Client: The target is YcfA, with this sequence: MKSISGKEFAKILEQNGWQLLRINGSHHIYGKPNNPARISVPIHGNQALKPGLLRYFLKVANLTDNDL

The starting minibinder is: DEGDEIIAILAFMETIITVFLPDEYEDEFDEAFDGSKEKILKMLRKFIQEAVKKNPEFAEVLKKNGLTPNTPFEELKNNKDIQKLIAAIAKNQ

A model of the two together, with the target as the first chain:
């Protein structure tokens, strides 16, 4: 699985219909219309997301490695 | 499978935090990804307890439905009144 930052993943979410709802400190909260799930992306410059967290986010967003 | 169940628990915890709790709980949530299922469920119970303390309307929904923070995850997740409350608050975010 590719290593990507929170900033990079946030762009991928936006490309896939997820919208930024608010920013809570370092966390950018994303939602998608007609979807109750929320994705809280930690954004710390260009720091890569933990692999486990990225895998979790992909599952919730119904995305795969091919979308990265 | 167990991976899908863990993801469902984590997604519910994230929903509880984003709907009912201050942003400081997001940092604690980030620590869940190194944890066992038992640790993750313990963390969910803590977050439900905090949500009850901070949100009278959530406390009332649990009370009305005979639910507590110790109620099994699937029963909490699948409760229609909890789902309805979450959806109503999420619409306004």
């Amino acid at each position: 699985m590719k290593s990507i930052s929170g900033k990079e993943f946030a762009k991928i979410l936006e490309q896939n219909g997820w919208q930024l709802l608010r920013i809570n400190g370092s966390h950018h909260i994303y939602g998608k219309p007609n979807n109750p799930a929320r994705i809280s992306v930690p954004i710390h410059g260009n720091q890569a997301l933990k692999p486990g967290l990225l895998r979790y986010f992909l599952k919730v967003a119904n995305l795969t490695d091919n979308d990265l | 499978d167990e991976g899908d169940e863990i993801i469902a628990i984590l997604a519910f915890m994230e929903t509880i935090i984003t709907v009912f709790l201050p942003d400081e709980y997001e940092d604690e949530f980030d620590e869940a990804f190194d944890g066992s299922k038992e640790k993750i469920l313990k963390m969910l119970r803590k977050f439900i307890q905090e949500a009850v303390k901070k949100n009278p309307e959530f406390a009332e929904v649990l009370k009305k439905n005979g639910l507590t923070p110790n109620t099994p995850f699937e029963e909490l997740k699948n409760n229609k009144d909890i789902q309805k409350l979450i959806a109503a608050i999420a619409k306004n975010q």

Consultant: Every structure and every effect on binding we discuss comes from a computed prediction, not a laboratory measurement.

Client: The first candidate is I7F, in the binder's first helix. The starting design, our reference, has no reliable pose, so Ile7 has no assignable contacts. Does I7F improve complementarity with the target?

Consultant: No, predicted binding is about the same, and the reference stays. Phe7 rests against the target's Tyr56, Lys59 and Val60, but that apparently isn't enough here.

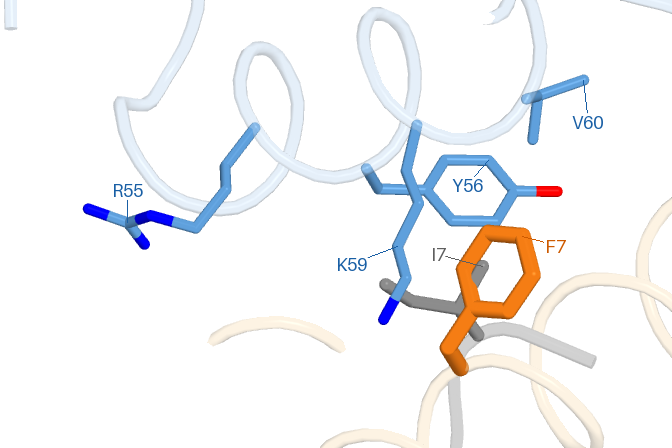
I7F near the target's Arg55, Tyr56, Lys59 and Val60, with the old side chain gray, the new one orange and target residues blue. Here and below, any dashes link polar atoms that lie close in one sampled model; the discussion ignores those that don't recur across predictions.

Client: A11K+V19F changes two first-helix residues, again without assignable contacts. Does it weaken the interaction?

Consultant: No, the predicted interaction tightens, and this becomes the reference. Lys11 only grazes the target's Ala37 and Tyr56, while Phe19 lies against its Arg38. An aromatic ring pairs well with arginine's flat, charged end, but neither substitution can be credited alone.

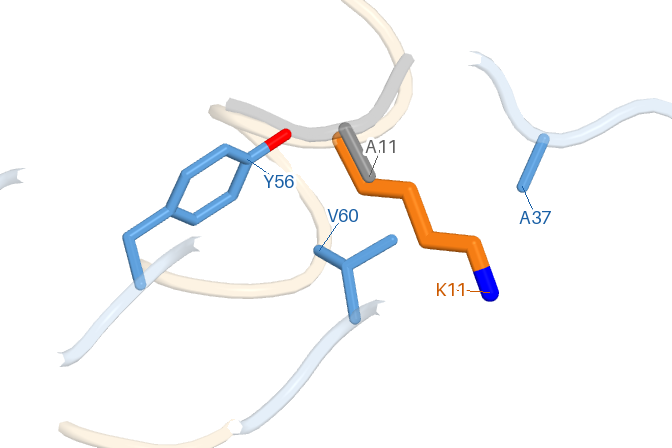
A11K with the target's Ala37, Tyr56 and Val60.

Client: Leu10, in the first helix, leans on the target's Tyr56. True or false: with L10I, the binder no longer binds as well as the reference.

Consultant: True, it is predicted to bind less well, and the pose becomes uncertain. Isoleucine is equally hydrophobic but branches next to the backbone, which may suit both the helix and the tyrosine less.

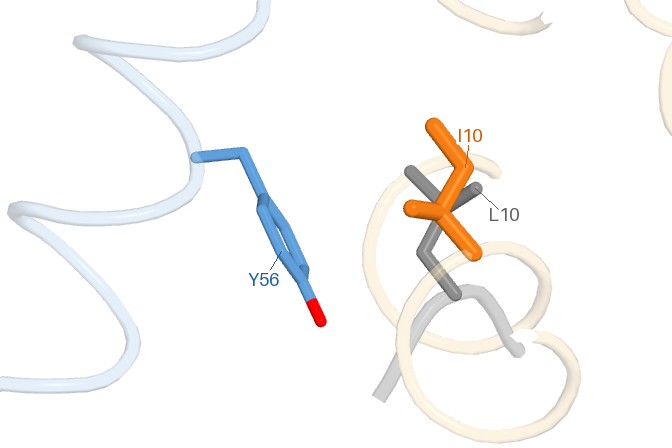
L10I beside the target's Tyr56.

Client: Phe33, in the second helix, sits against the target's Gly52, Leu53 and Tyr56. Does F33Q improve the fit?

Consultant: No, predicted binding worsens sharply, and no dependable pose remains. That patch is largely nonpolar, and a flexible, polar glutamine probably cannot cover it as a ring does.

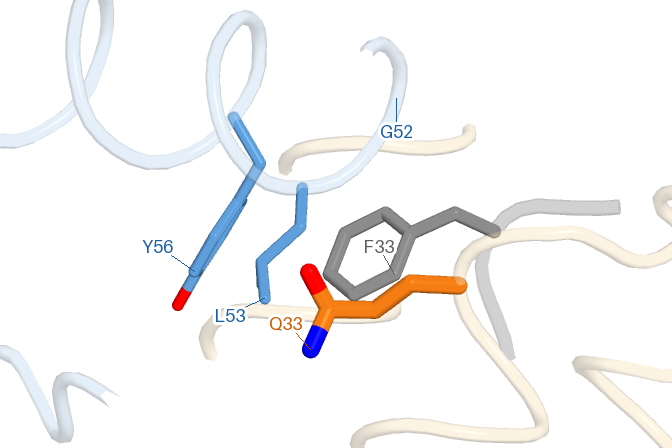
F33Q with the target's Gly52, Leu53 and Tyr56.

Client: Does L10V, replacing the leucine that touches the target's Tyr56, weaken the interaction?

Consultant: Yes, the model has it weakening, with no trustworthy pose. Valine shares isoleucine's early branch, so both results suggest that leucine's shape matters beyond its hydrophobicity.

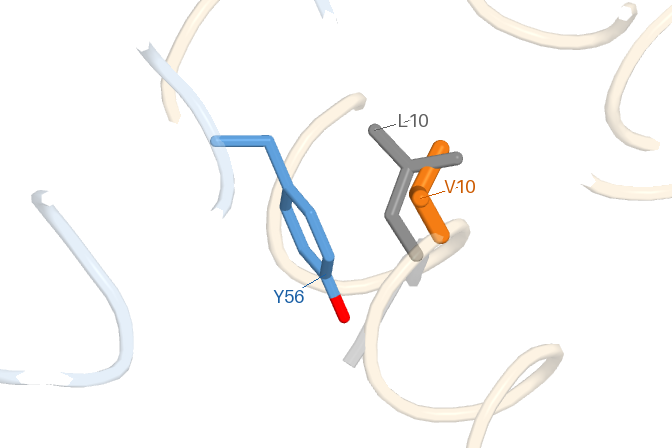
L10V beside the target's Tyr56.

Client: I7F returns, now on top of A11K+V19F, where Ile7 touches the target's Tyr56 and Lys59. True or false: it binds less well than the reference.

Consultant: False; it is predicted to bind far better, and becomes the reference. Phe7 keeps both contacts and reaches the target's Val60. The binder's Asp4 and Asp34 gain salt bridges to the target's Lys59 and Lys50 respectively, and its Asp23 hydrogen-bonds to the target's Gly25 backbone. Since I7F made little difference earlier, the ring seems to need support from one or both of the other substitutions.

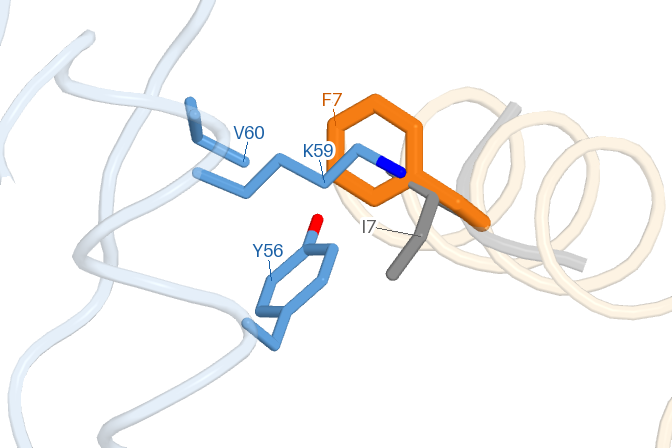
I7F with the target's Tyr56, Lys59 and Val60.

Client: Glu14, in the first helix, touches the target's Ile39 and Tyr56, and hydrogen-bonds to Tyr56 and the Ser40 backbone. Does E14H improve complementarity?

Consultant: No, computed binding worsens. His14 contacts the target's Arg38, Ile39 and Ser40 and bonds to the Arg38 backbone, but both original hydrogen bonds go, as does the binder's Asp23 bond. Glutamate probably bridges the target's strand and helix in a way the ring cannot.

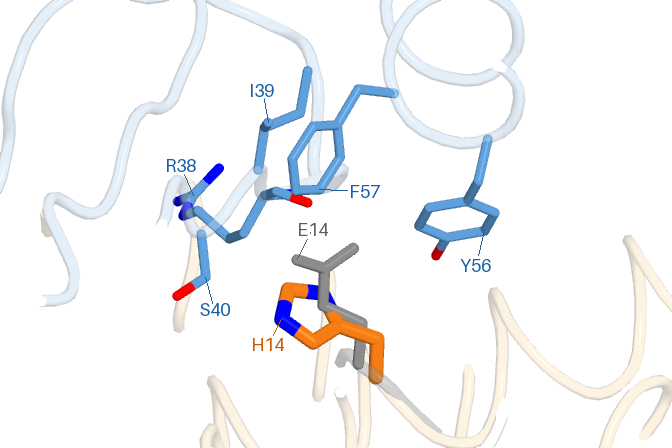
E14H among the target's Arg38, Ile39, Ser40, Tyr56 and Phe57.

Client: Gly35 lies in a binder loop, without lasting target contact. Does G35L weaken the interaction?

Consultant: No, the modelled interaction tightens, so G35L joins the reference. Leu35 has no lasting contact either, so the contacts don't explain the gain. It might stiffen the loop.

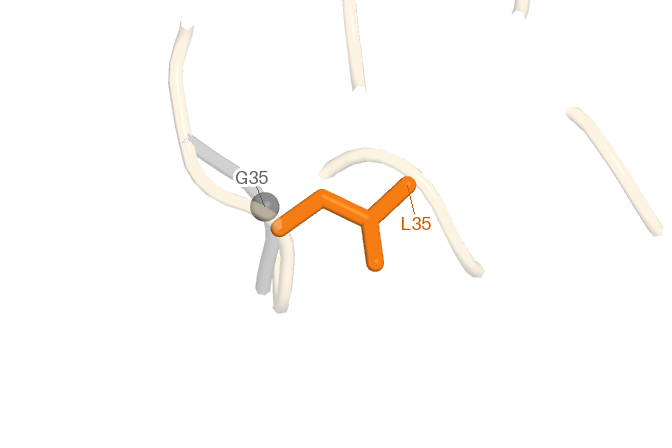
G35L, with no target residue close enough to be drawn.

Client: Thr18, in the first helix, touches the target's Arg38 and makes a backbone hydrogen bond to its Arg22. True or false: T18F binds less well.

Consultant: True, much less well in the prediction. Phe18 meets the target's Ile29 and Arg38, and the binder's Asp23 gains a salt bridge to Arg22, but the backbone bond disappears. The bulky ring may hold the helix too far away.

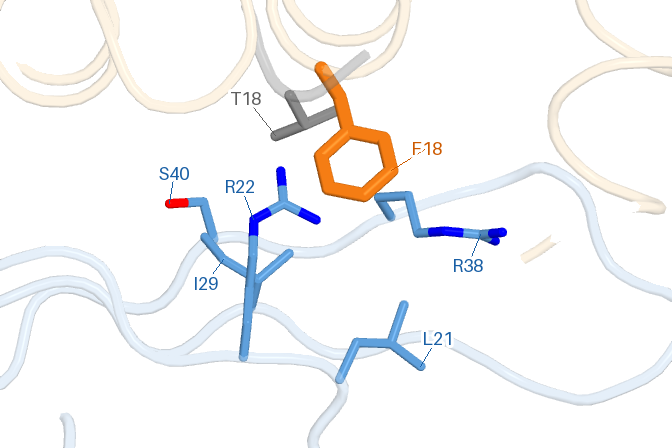
T18F with the target's Leu21, Arg22, Ile29, Arg38 and Ser40.

Client: Phe7 covers the target's Tyr56, Lys59 and Val60. Does reverting it with F7I improve the fit?

Consultant: No, predicted binding falls steeply. Ile7 retains Tyr56 and Lys59 but misses Val60, suggesting again that the ring's reach matters.

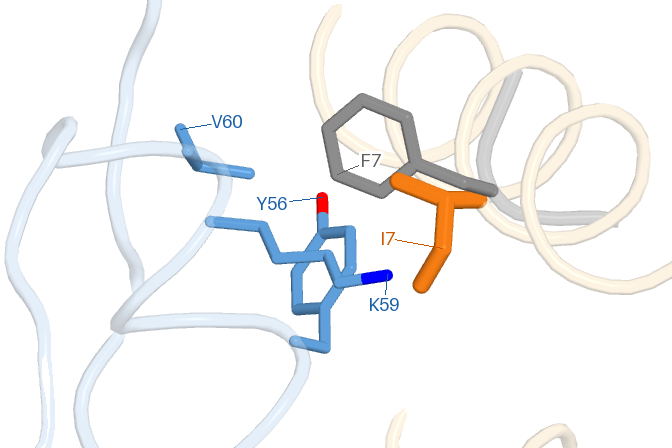
F7I with the target's Tyr56, Lys59 and Val60.

Client: F7V+E14Y replaces that same ring, plus the glutamate bonded to the target's Ser40 and Tyr56. Does it weaken the interaction?

Consultant: Yes, greatly, according to the model, and the pose shifts. Val7 has no stable contact. Tyr14 keeps the Ser40 backbone bond and touches the target's Ser40, Leu53, Tyr56 and Phe57, but makes no bond to Tyr56. The binder's Glu26 and Asp27 gain polar links to the target's His27 and Lys50, while its Asp4 and Thr18 lose their partners. Either substitution could be responsible.

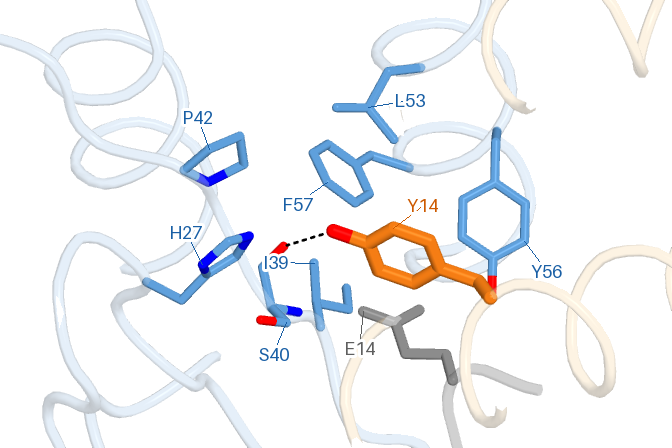
E14Y among the target's His27, Ile39, Ser40, Pro42, Leu53, Tyr56 and Phe57.

Client: In the first helix, Asp4 forms a salt bridge with the target's Lys59, and Lys11 brushes its Ala37 and Tyr56. True or false: D4W+K11L binds less well.

Consultant: True, predicted binding is far weaker. Leu11 reaches the target's Val60 and the binder's Ala90 gains a backbone bond to the target's Arg38, but Trp4 finds no regular partner. Losing the charge pair is a plausible cause, though the two effects can't be separated.

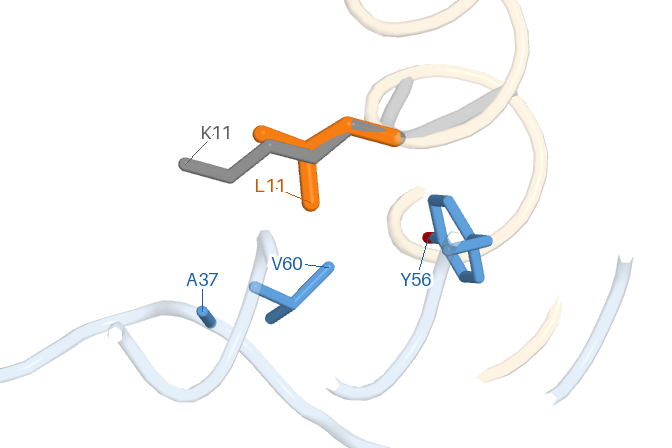
K11L with the target's Ala37, Tyr56 and Val60.

Client: Does F7Q, replacing the ring over the target's Tyr56, Lys59 and Val60, improve complementarity?

Consultant: No, computed binding is much worse. Gln7 touches Tyr56 and Lys59 and bonds to the Tyr56 backbone, and the binder's Asp23 bonds to the target's Asn24. Yet glutamine, like isoleucine and valine, misses Val60. The extra hydrogen bonds apparently don't replace broad nonpolar coverage.

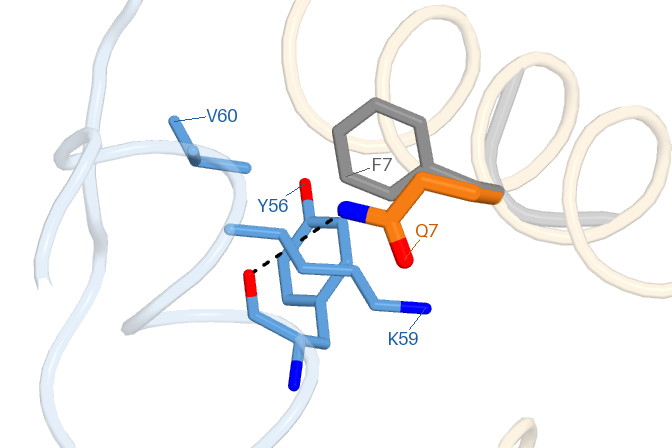
F7Q with the target's Tyr56, Lys59 and Val60.

Client: Phe29, in the second helix, also rests on the target's Tyr56. Does F29L weaken the interaction?

Consultant: Yes, the predicted weakening is large. Leu29 makes no sustained contact, and the salt bridge from the binder's Asp34 to the target's Lys50 is lost. Leucine is probably too short to reach the tyrosine.

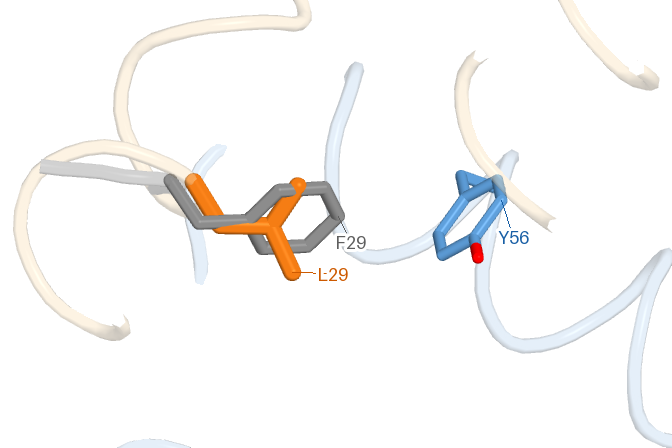
F29L beside the target's Tyr56.

Client: Glu26, in the second helix, touches the target's His27 and hydrogen-bonds to its Ser40. True or false: E26L binds less well.

Consultant: False; it is predicted to bind better, and becomes the reference. Leu26 nestles against His27 and Ser40. The binder's Glu14 takes over the bond to Ser40, keeping its Tyr56 bond though no longer lying against that ring. The binder's Phe19 adds the target's Pro36, and its Asp23 forms a salt bridge with the target's Arg22. Two glutamates near one serine may have been one charge too many.

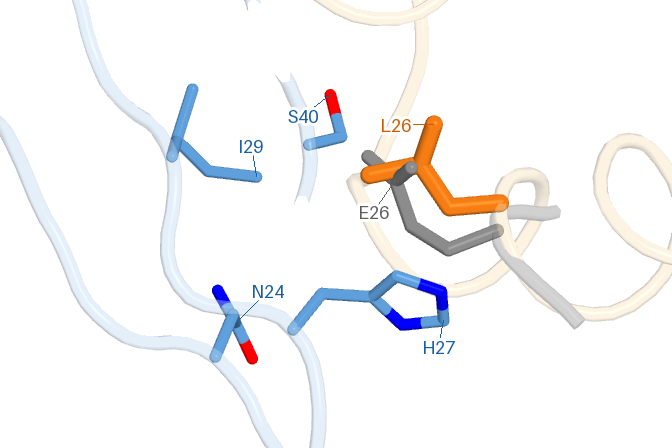
E26L with the target's Asn24, His27, Ile29 and Ser40.

Client: Asp30, in the second helix, touches and hydrogen-bonds to the target's His27, and makes a backbone bond to its Lys50. Does D30S improve the fit?

Consultant: No, predicted binding drops heavily, and the model cannot place the binder reliably. Serine is shorter and uncharged, so it probably cannot hold His27 as aspartate does.

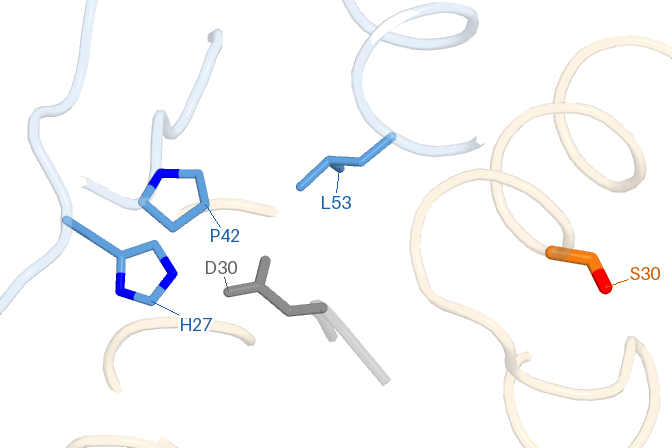
D30S laid onto the earlier design's pose, with the target's His27, Pro42 and Leu53.

Client: Phe19, in the first helix, lies against the target's Pro36 and Arg38. Does F19P weaken the interaction?

Consultant: Yes, severely in the prediction. Pro19 has no persistent contact, and neighbouring Thr18 loses the target's Arg22 and Arg38. New contacts from the binder's Glu14 and Asp30 to the target's Tyr56 and Leu53 don't compensate. Proline removes the aromatic surface and probably distorts the helix too.

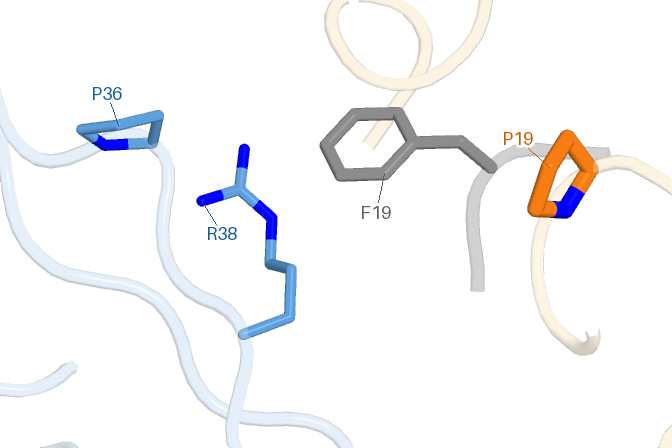
F19P with the target's Pro36 and Arg38.

Client: Which design is best overall?

Consultant: The one carrying I7F+A11K+V19F+E26L+G35L. It is predicted to bind far better than the start, with a confidently modelled interface. Its sequence is: DEGDEIFAILKFMETIITFFLPDEYLDEFDEAFDLSKEKILKMLRKFIQEAVKKNPEFAEVLKKNGLTPNTPFEELKNNKDIQKLIAAIAKNQ

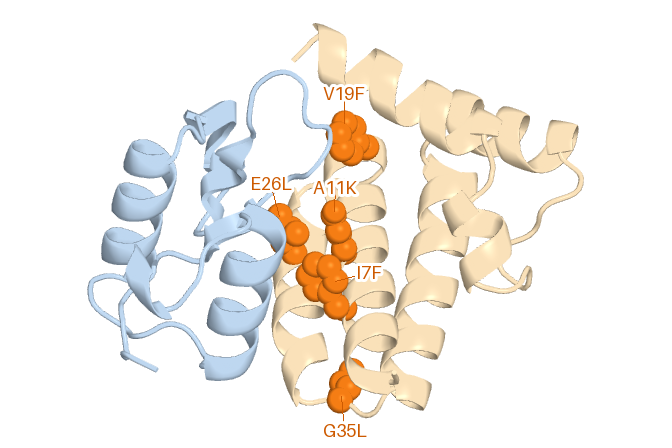
The whole final complex, with the target pale blue, the binder pale orange and side chains that differ from the start as orange spheres.

Client: So what does YcfA want from a binder?

Consultant: The predictions favor nonpolar coverage around the target's Tyr56, supplied by the binder's Phe7, Leu10, Phe29 and Phe33, with Phe7 extending to the target's Val60 and Phe33 to its Leu53. They also favor the binder's Phe19 against the target's Pro36 and Arg38, and its Leu26 against the target's His27 and Ser40.

The favored polar contacts are specific: the binder's Glu14 bonds to the target's Ser40 and Tyr56, its Asp30 to His27, and its Thr18 backbone to Arg22. Acidic binder residues meet the target's positive charges, Asp4 with Lys59, Asp23 with Arg22, and Glu31 and Asp34 with Lys50, though none of these is tested alone. Lys11 is favored only as part of a pair, and Leu35 without direct contact.

On the binder, the predictions argue against smaller or polar replacements for the rings at 7, 29 and 33, early branching at 10, rings at 14 or 18, proline at 19 and serine at 30.